The target is a bacterial DUF3253 domain-containing protein.

Target sequence: MTDPHAISATIDALLAERASGKTICPSEVARKLGGEAWRDLMQPVRDVAAERSDAGELEVTHRGEKVDPRNPGGPIRLGRPGGV

Starting nanobody sequence: EVQLLESGGGEVQPGGSLRLSCAASGFTFSSSYMSWYRQAPGKQREWVSTIAPGGFTVYAESVKGRFTISRDNAKNTLYLQMSSLRAEDTAVYYCAKFSLTTSSSTSRYRLYGYWGQGTLVTVKP

The two are predicted to dock like this:
């Protein structure tokens, strides 16, 4: 299993590759780190995203609306705070 | 059973280079995520870099562009090439392997870390 610091840094790297206002999905992070085993990383990625959202470092959205990352009601997107 | 043995530390002038090695045994190295950490005197242990089994690498911002993590799966060895060293890079460097527990609670990414003994890197003032 991968290091949560590596997950967090991968989120930042993928977001840095995106234009302002763009988002990524947790599966992009999981696939980057996990390759063919990426499904095993999905929950760890969501957990890191939730912690960073609590710290105000990351926005978690569902269908464009900011959600509680631990109870999002469906698939989530990860973005920079304020959509920047 | 898991054993990690760091080597390659030493004294170096600012701007210098060192290459650290970590000999690994007791687990399937080629399928493992491997990390470097460091601990400066009086500070908490700090993540430096991780390399995935497939070769993807990621770095802490403080070392990006100066440090390169790599692995040799045939030799079960992890490397850290350090260049442009600064006084703030002075630390004991640790090779690390993490496993998650399968516990399902809110701490489902709880790490269970294996560490080497460390190798000291001193960058002279």
């Amino acid at each position: 299993m991968t290091d949560p610091h590596a997950i967090s840094a991968t989120i930042d790297a993928l977001l840095a590759e995106r234009a302002s206002g763009k988002t990524i999905c947790p599966s992009e992070v999981a696939r980057k780190l996990g390759g063919e085993a990426w499904r095993d990383l999905m929950q760890p990625v969501r957990d890191v995203a939730a912690e960073r959202s609590d710290a105000g470092e990351l926005e978690v959205t569902h269908r464009g609306e900011k959600v509680d990352p631990r109870n999002p009601g469906g698939p989530i997107r990860l973005g920079r705070p304020g959509g920047v | 059973e898991v054993q990690l043995l760091e080597s390659g530390g030493g004294e170096v002038q600012p701007g210098g280079s060192l290459r650290l090695s970590c000999a690994a045994s007791g687990f399937t190295f080629s399928s493992s995520y491997m990390s470097w950490y460091r601990q400066a005197p009086g500070k908490q242990r700090e993540w430096v870099s991780t390399i995935a089994p497939g070769g993807f690498t990621v770095y802490a911002e403080s070392v990006k562009g100066r440090f390169t993590i790599s692995r040799d799966n045939a030799k079960n060895t992890l490397y850290l090439q350090m260049s442009s060293l600064r006084a703030e890079d002075t630390a004991v460097y640790y090779c690390a392997k993490f496993s998650l527990t399968t516990s399902s609670s809110t701490s489902r990414y709880r790490l269970y870390g294996y560490w080497g003994q460390g190798t000291l890197v001193t960058v002279k003032p």

All structures and outcomes here are computed predictions, unconfirmed by experiment.

## Mutant 1: R108S

R108S, in the binder's CDR3, ranks lower than the starting sequence. R108 lies against target D47, and the serine mutant has no reliably placed complex. Losing a positive side chain beside an acidic one may explain the drop.

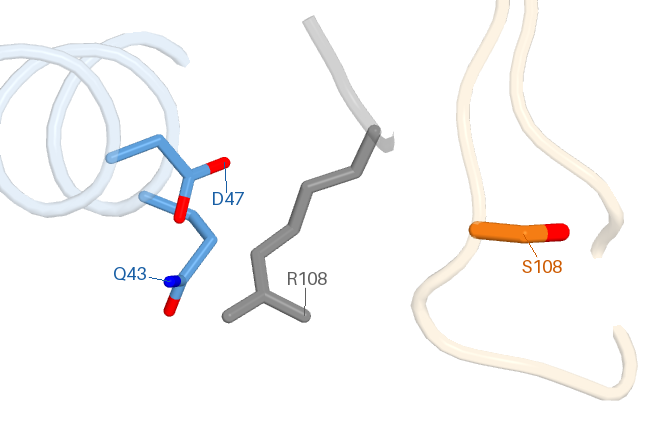
R108S overlaid on the parent's pose near target Q43 and D47, with the old side chain gray, the new one orange and target residues blue. Dashes in these pictures mark polar contacts in a single prediction; the discussion ignores those that don't recur across predictions.

## Mutant 2: F56W

F56W in CDR2 is predicted to be tolerated, ranking about level with the parent sequence. Both rings touch target T10 and K32, while tryptophan exchanges L33 for A13. The site seems to accept either aromatic, and the parent sequence keeps F56.

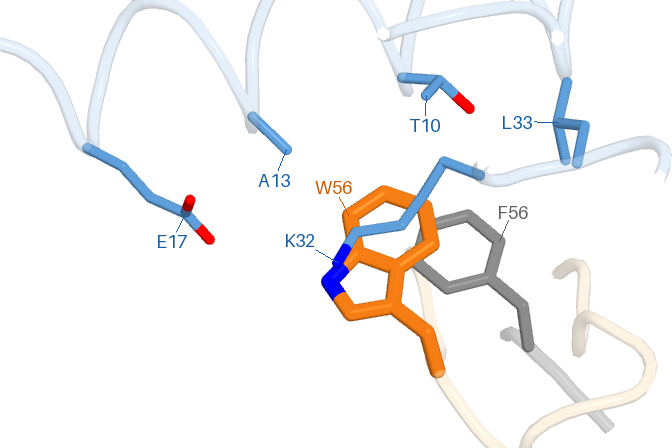
F56W beside target T10, A13, K32 and L33.

## Mutant 3: Y33P

With Y33P in CDR1, predicted binding is greatly improved. Tyrosine contacts target M1, T2 and L33 and hydrogen-bonds to the L33 backbone, whereas proline only grazes L33 and G34. The lost contacts do not explain the gain, though the bulky ring may have hindered a better overall fit. This mutant becomes the parent sequence.

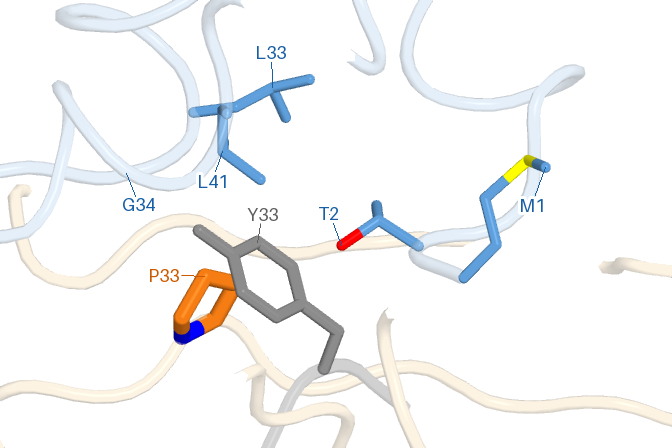
Y33P beside target M1, T2, L33 and G34.

## Mutant 4: F56N and R108T

Combining F56N in CDR2 with R108T in CDR3 makes the modelled interaction much weaker. No dependable binding geometry emerges. In the parent sequence, F56 rests on target T10, K32 and L33, while R108 no longer has a steady partner. Loss of the ring is therefore the likelier cause, although neither mutation is isolated.

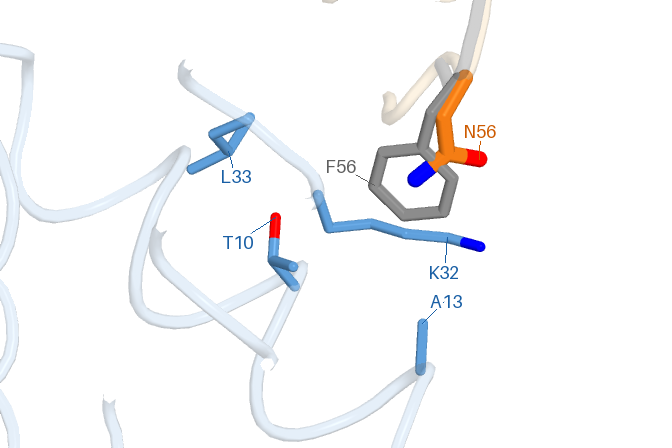
F56N overlaid on the parent's pose near target T10, K32 and L33.

## Mutant 5: S99V, T101I and L111W

The CDR3 mutations S99V, T101I and L111W are together predicted to be advantageous. Binder positions 99 and 101 make no lasting target contact before or after. L111 touches only target M1, but W111 reaches D3, P4, L41 and P44. Its broad ring plausibly suits this largely nonpolar patch, though the other mutations may help shape the loop. All three enter the parent sequence.

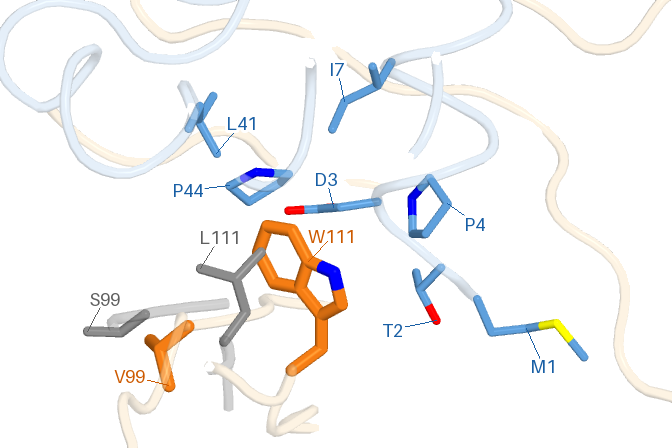
L111W and S99V with target M1, D3, P4, L41 and P44.

## Mutant 6: F56K and V58M

The CDR2 pair F56K and V58M ranks far lower. In the parent sequence, F56 meets target T10 and K32, and V58 meets A6 and A9; the mutant's placement is uncertain. Lysine could repel target K32, and methionine could crowd the helix, but their effects cannot be separated.

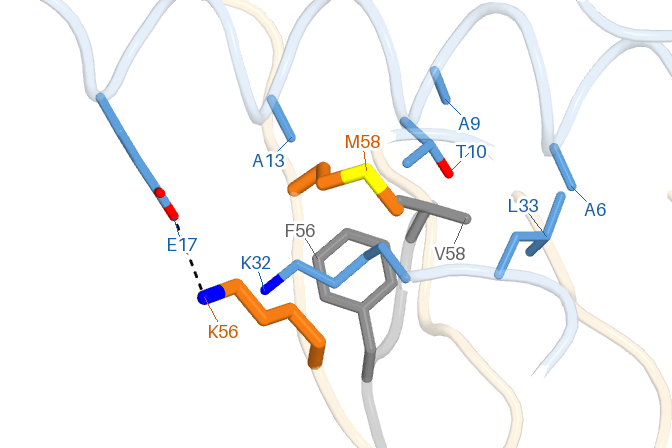
F56K and V58M near target A6, A9, T10 and K32.

## Mutant 7: A52L and F98D

Predicted binding is sharply reduced by A52L in CDR2 together with F98D in CDR3. Binder A52 ordinarily touches target L33, and F98 touches target T2, but the mutant finds no convincing position. Leucine may be too large, or aspartate may bring an unfavorable negative charge near target D3.

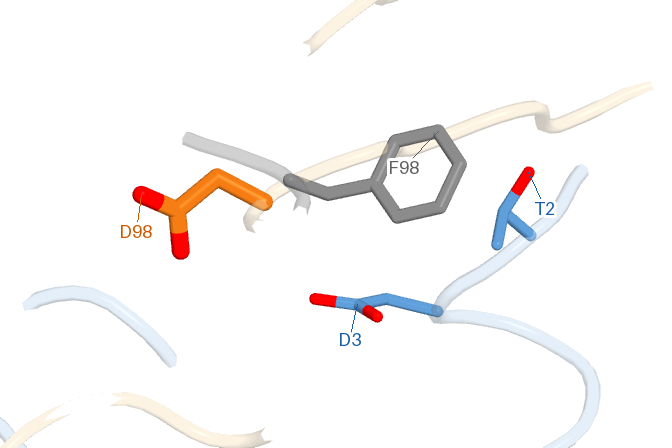
F98D overlaid on the parent's pose near target T2 and D3.

## Mutant 8: V58R

V58R in CDR2 is predicted to be damaging. Valine sits against target A6 and A9. Arginine instead touches S8 and A9, hydrogen-bonds to H5 and forms salt bridges with D12 and E57, while approaching the target's positive R52. The binder shifts, and its framework W47 loses target A6 and A9. Disturbed packing and charge repulsion may outweigh the new polar bonds.

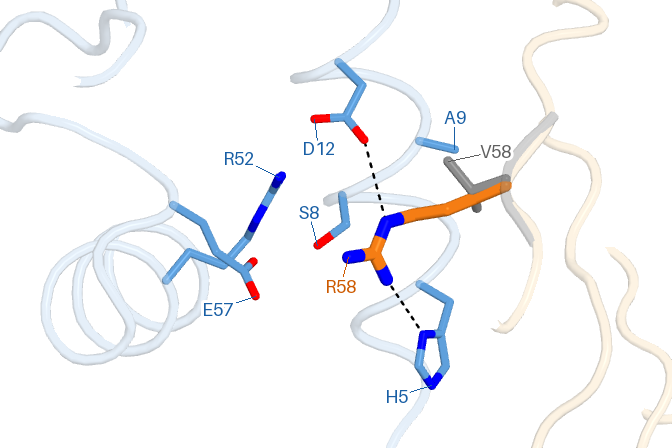
V58R, with the parent overlaid on the new pose, near target H5, D12, R52 and E57.

## Mutant 9: S31G, L100F and Y109F

With S31G in CDR1 and L100F and Y109F in CDR3, the modelled interaction gets weaker. Binder position 31 has no steady contact either way. F100 keeps target P44 but loses D40. F109 still lies along target Q43, P44 and D47, but lacks the hydroxyl to hydrogen-bond with D47. Either loss could contribute.

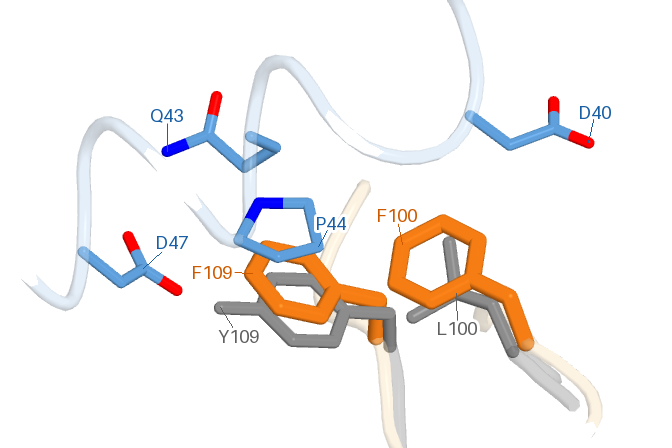
Y109F and L100F beside target D40, Q43, P44 and D47.

## Mutant 10: L100F

L100F alone also ranks lower than the parent sequence. The CDR3 leucine spans target D40 and P44, whereas phenylalanine moves onto L41, suggesting that a rigid ring fits this helix surface less well. This mutation could account for some or all of the preceding result.

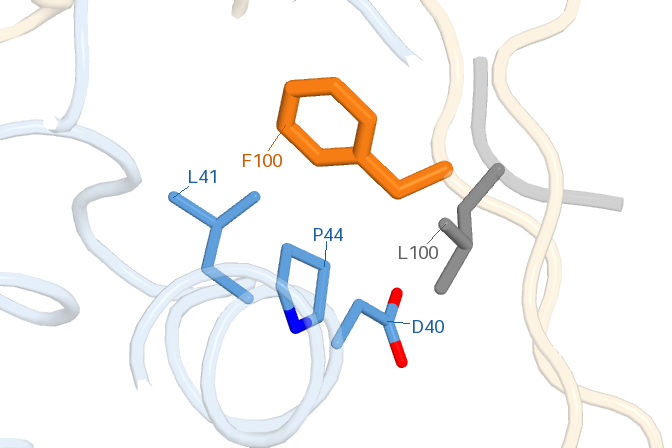
L100F beside target D40, L41 and P44.

## Mutant 11: Y109W

Predicted binding is reduced by Y109W in CDR3. Like tyrosine, tryptophan contacts target Q43, P44 and D47 and hydrogen-bonds to D47, so the contacts leave the difference unexplained. Y109 stays.

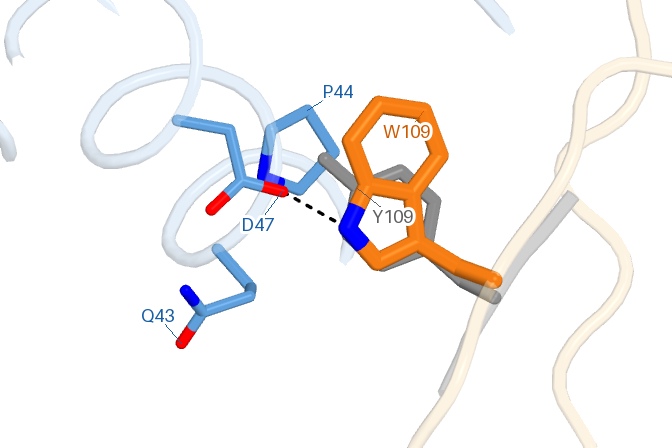
Y109W beside target Q43, P44 and D47.

## Mutant 12: P33I, T50L and F56D

P33I in CDR1, with T50L and F56D in CDR2, is predicted to be severely damaging. In the parent sequence, P33 skims target L33, T50 meets target A6, and F56 covers target T10 and K32. The mutant yields no trustworthy arrangement. Every mutant lacking an aromatic at position 56 fares badly, but each also carries other mutations.

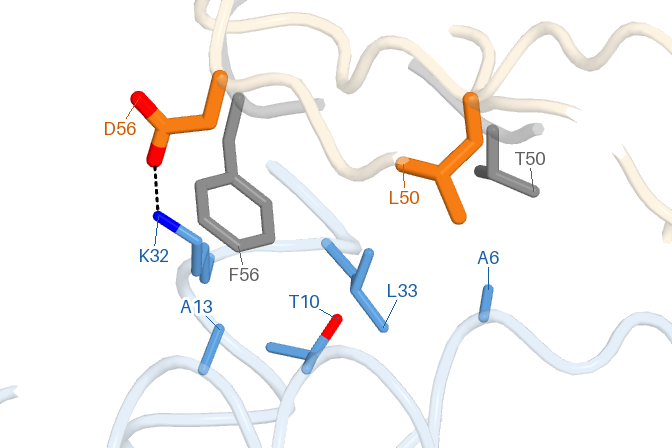
F56D and T50L near target A6, T10 and K32.

## Mutant 13: V58L

The CDR2 mutation V58L ranks lower. Leucine retains target A6 and A9 and adds T10, so lost contact at this position is not the cause. Taken with V58R, the result suggests that a compact side chain sits best against these helix alanines.

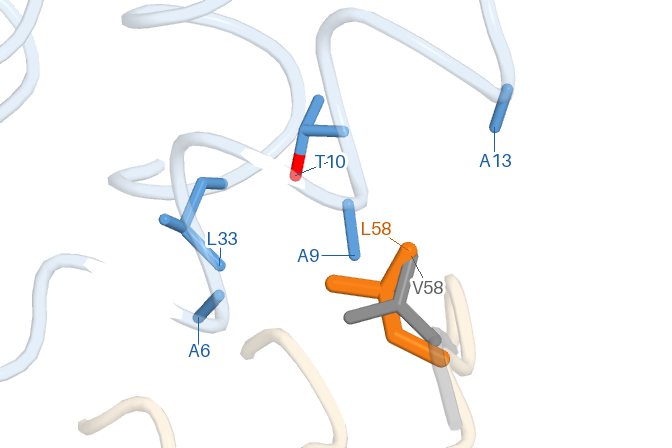
V58L beside target A6, A9 and T10.

## Mutant 14: P33M and T102R

With P33M in CDR1 and T102R in CDR3, the modelled interaction gets stronger. Methionine settles against target L33, which proline only brushes. R102 forms a salt bridge with target D40, where threonine has no stable contact. Both flexible nonpolar packing and charge pairing are plausible contributors, and both mutations join the parent sequence.

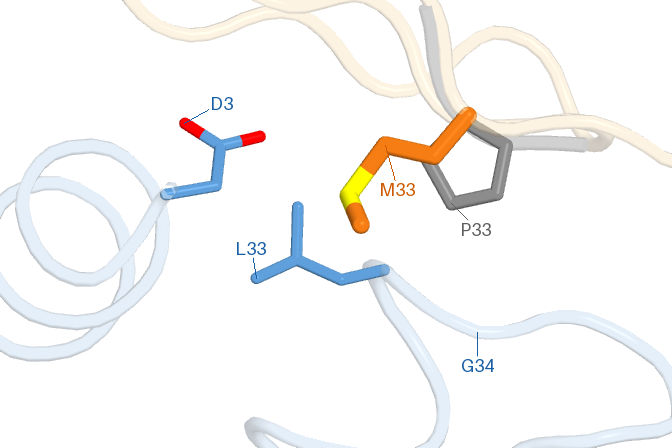
P33M beside target D3, L33 and G34.

## Mutant 15: W111L

Reverting CDR3 with W111L reduces predicted binding. Tryptophan lies on target L41 and P44, while leucine scarcely reaches T2 and P4. Binder L100 also loses target P44, and binder V58 loses target T10. This single mutation supports a contribution from W111 itself, probably through its larger nonpolar surface, and W111 stays.

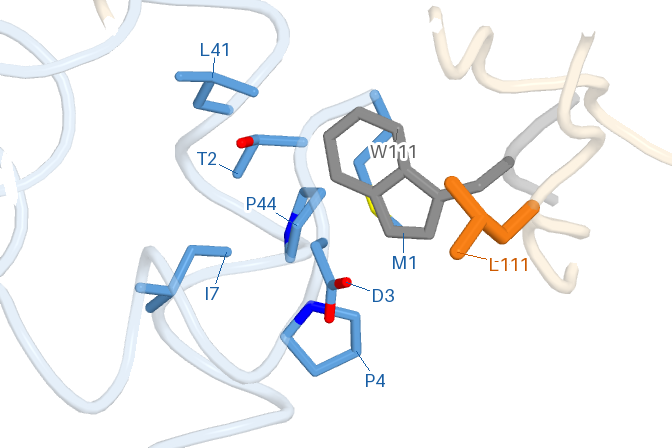
W111L among target T2, P4, L41 and P44.

## Mutant 16: M33Y and Y109L

M33Y in CDR1 with Y109L in CDR3 ranks far lower. Y33 regains target M1 and T2 and its hydrogen bond to the L33 backbone. L109 gives up the contacts with target Q43, P44 and D47. Elsewhere, binder Y37 and F98 lose target T2, and binder R102 loses its salt bridge. Mutant 3 suggests that Y33 is a liability, but losing Y109 may also matter.

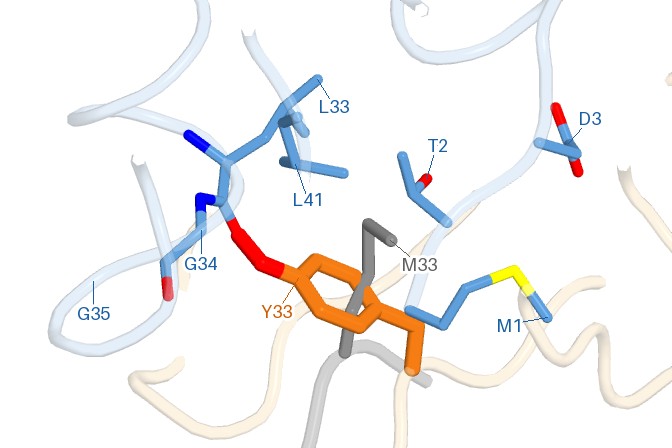
M33Y beside target M1, T2 and L33.

## The resulting design

Mutant 14 is the best design overall and ranks far higher than the start. It carries Y33M, S99V, T101I, T102R and L111W, and its interface is predicted with confidence.

Final sequence: EVQLLESGGGEVQPGGSLRLSCAASGFTFSSSMMSWYRQAPGKQREWVSTIAPGGFTVYAESVKGRFTISRDNAKNTLYLQMSSLRAEDTAVYYCAKFVLIRSSSTSRYRWYGYWGQGTLVTVKP

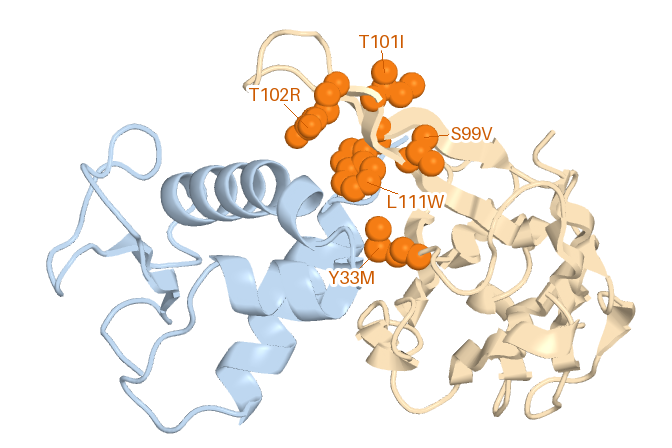
The final complex, with the target pale blue, the binder pale orange and side chains that differ from the start as orange spheres.

The predictions favor close packing on the target helix bearing H5, A6, A9 and T10, supplied by binder W47, T50 and a compact V58. Beside them, binder position 56 suits an aromatic ring against target T10 and K32. Binder M33 and A52 cover target L33, while binder S35, Y37 and F98 hold target T2 and D3 through hydrogen bonds and packing.

Along the target helix from D40 to D47, the predictions favor a CDR3 with leucine at 100, tyrosine at 109 and tryptophan at 111, all gathered around target P44. Arginine at 102 pairs with target D40, though its benefit is seen only alongside M33.

In the binder, they disfavor tyrosine at 33, leucine or arginine at 58, phenylalanine at 100, tryptophan at 109 and leucine at 111. Combined mutants also caution, less directly, against removing the rings at 56, 98 and 109.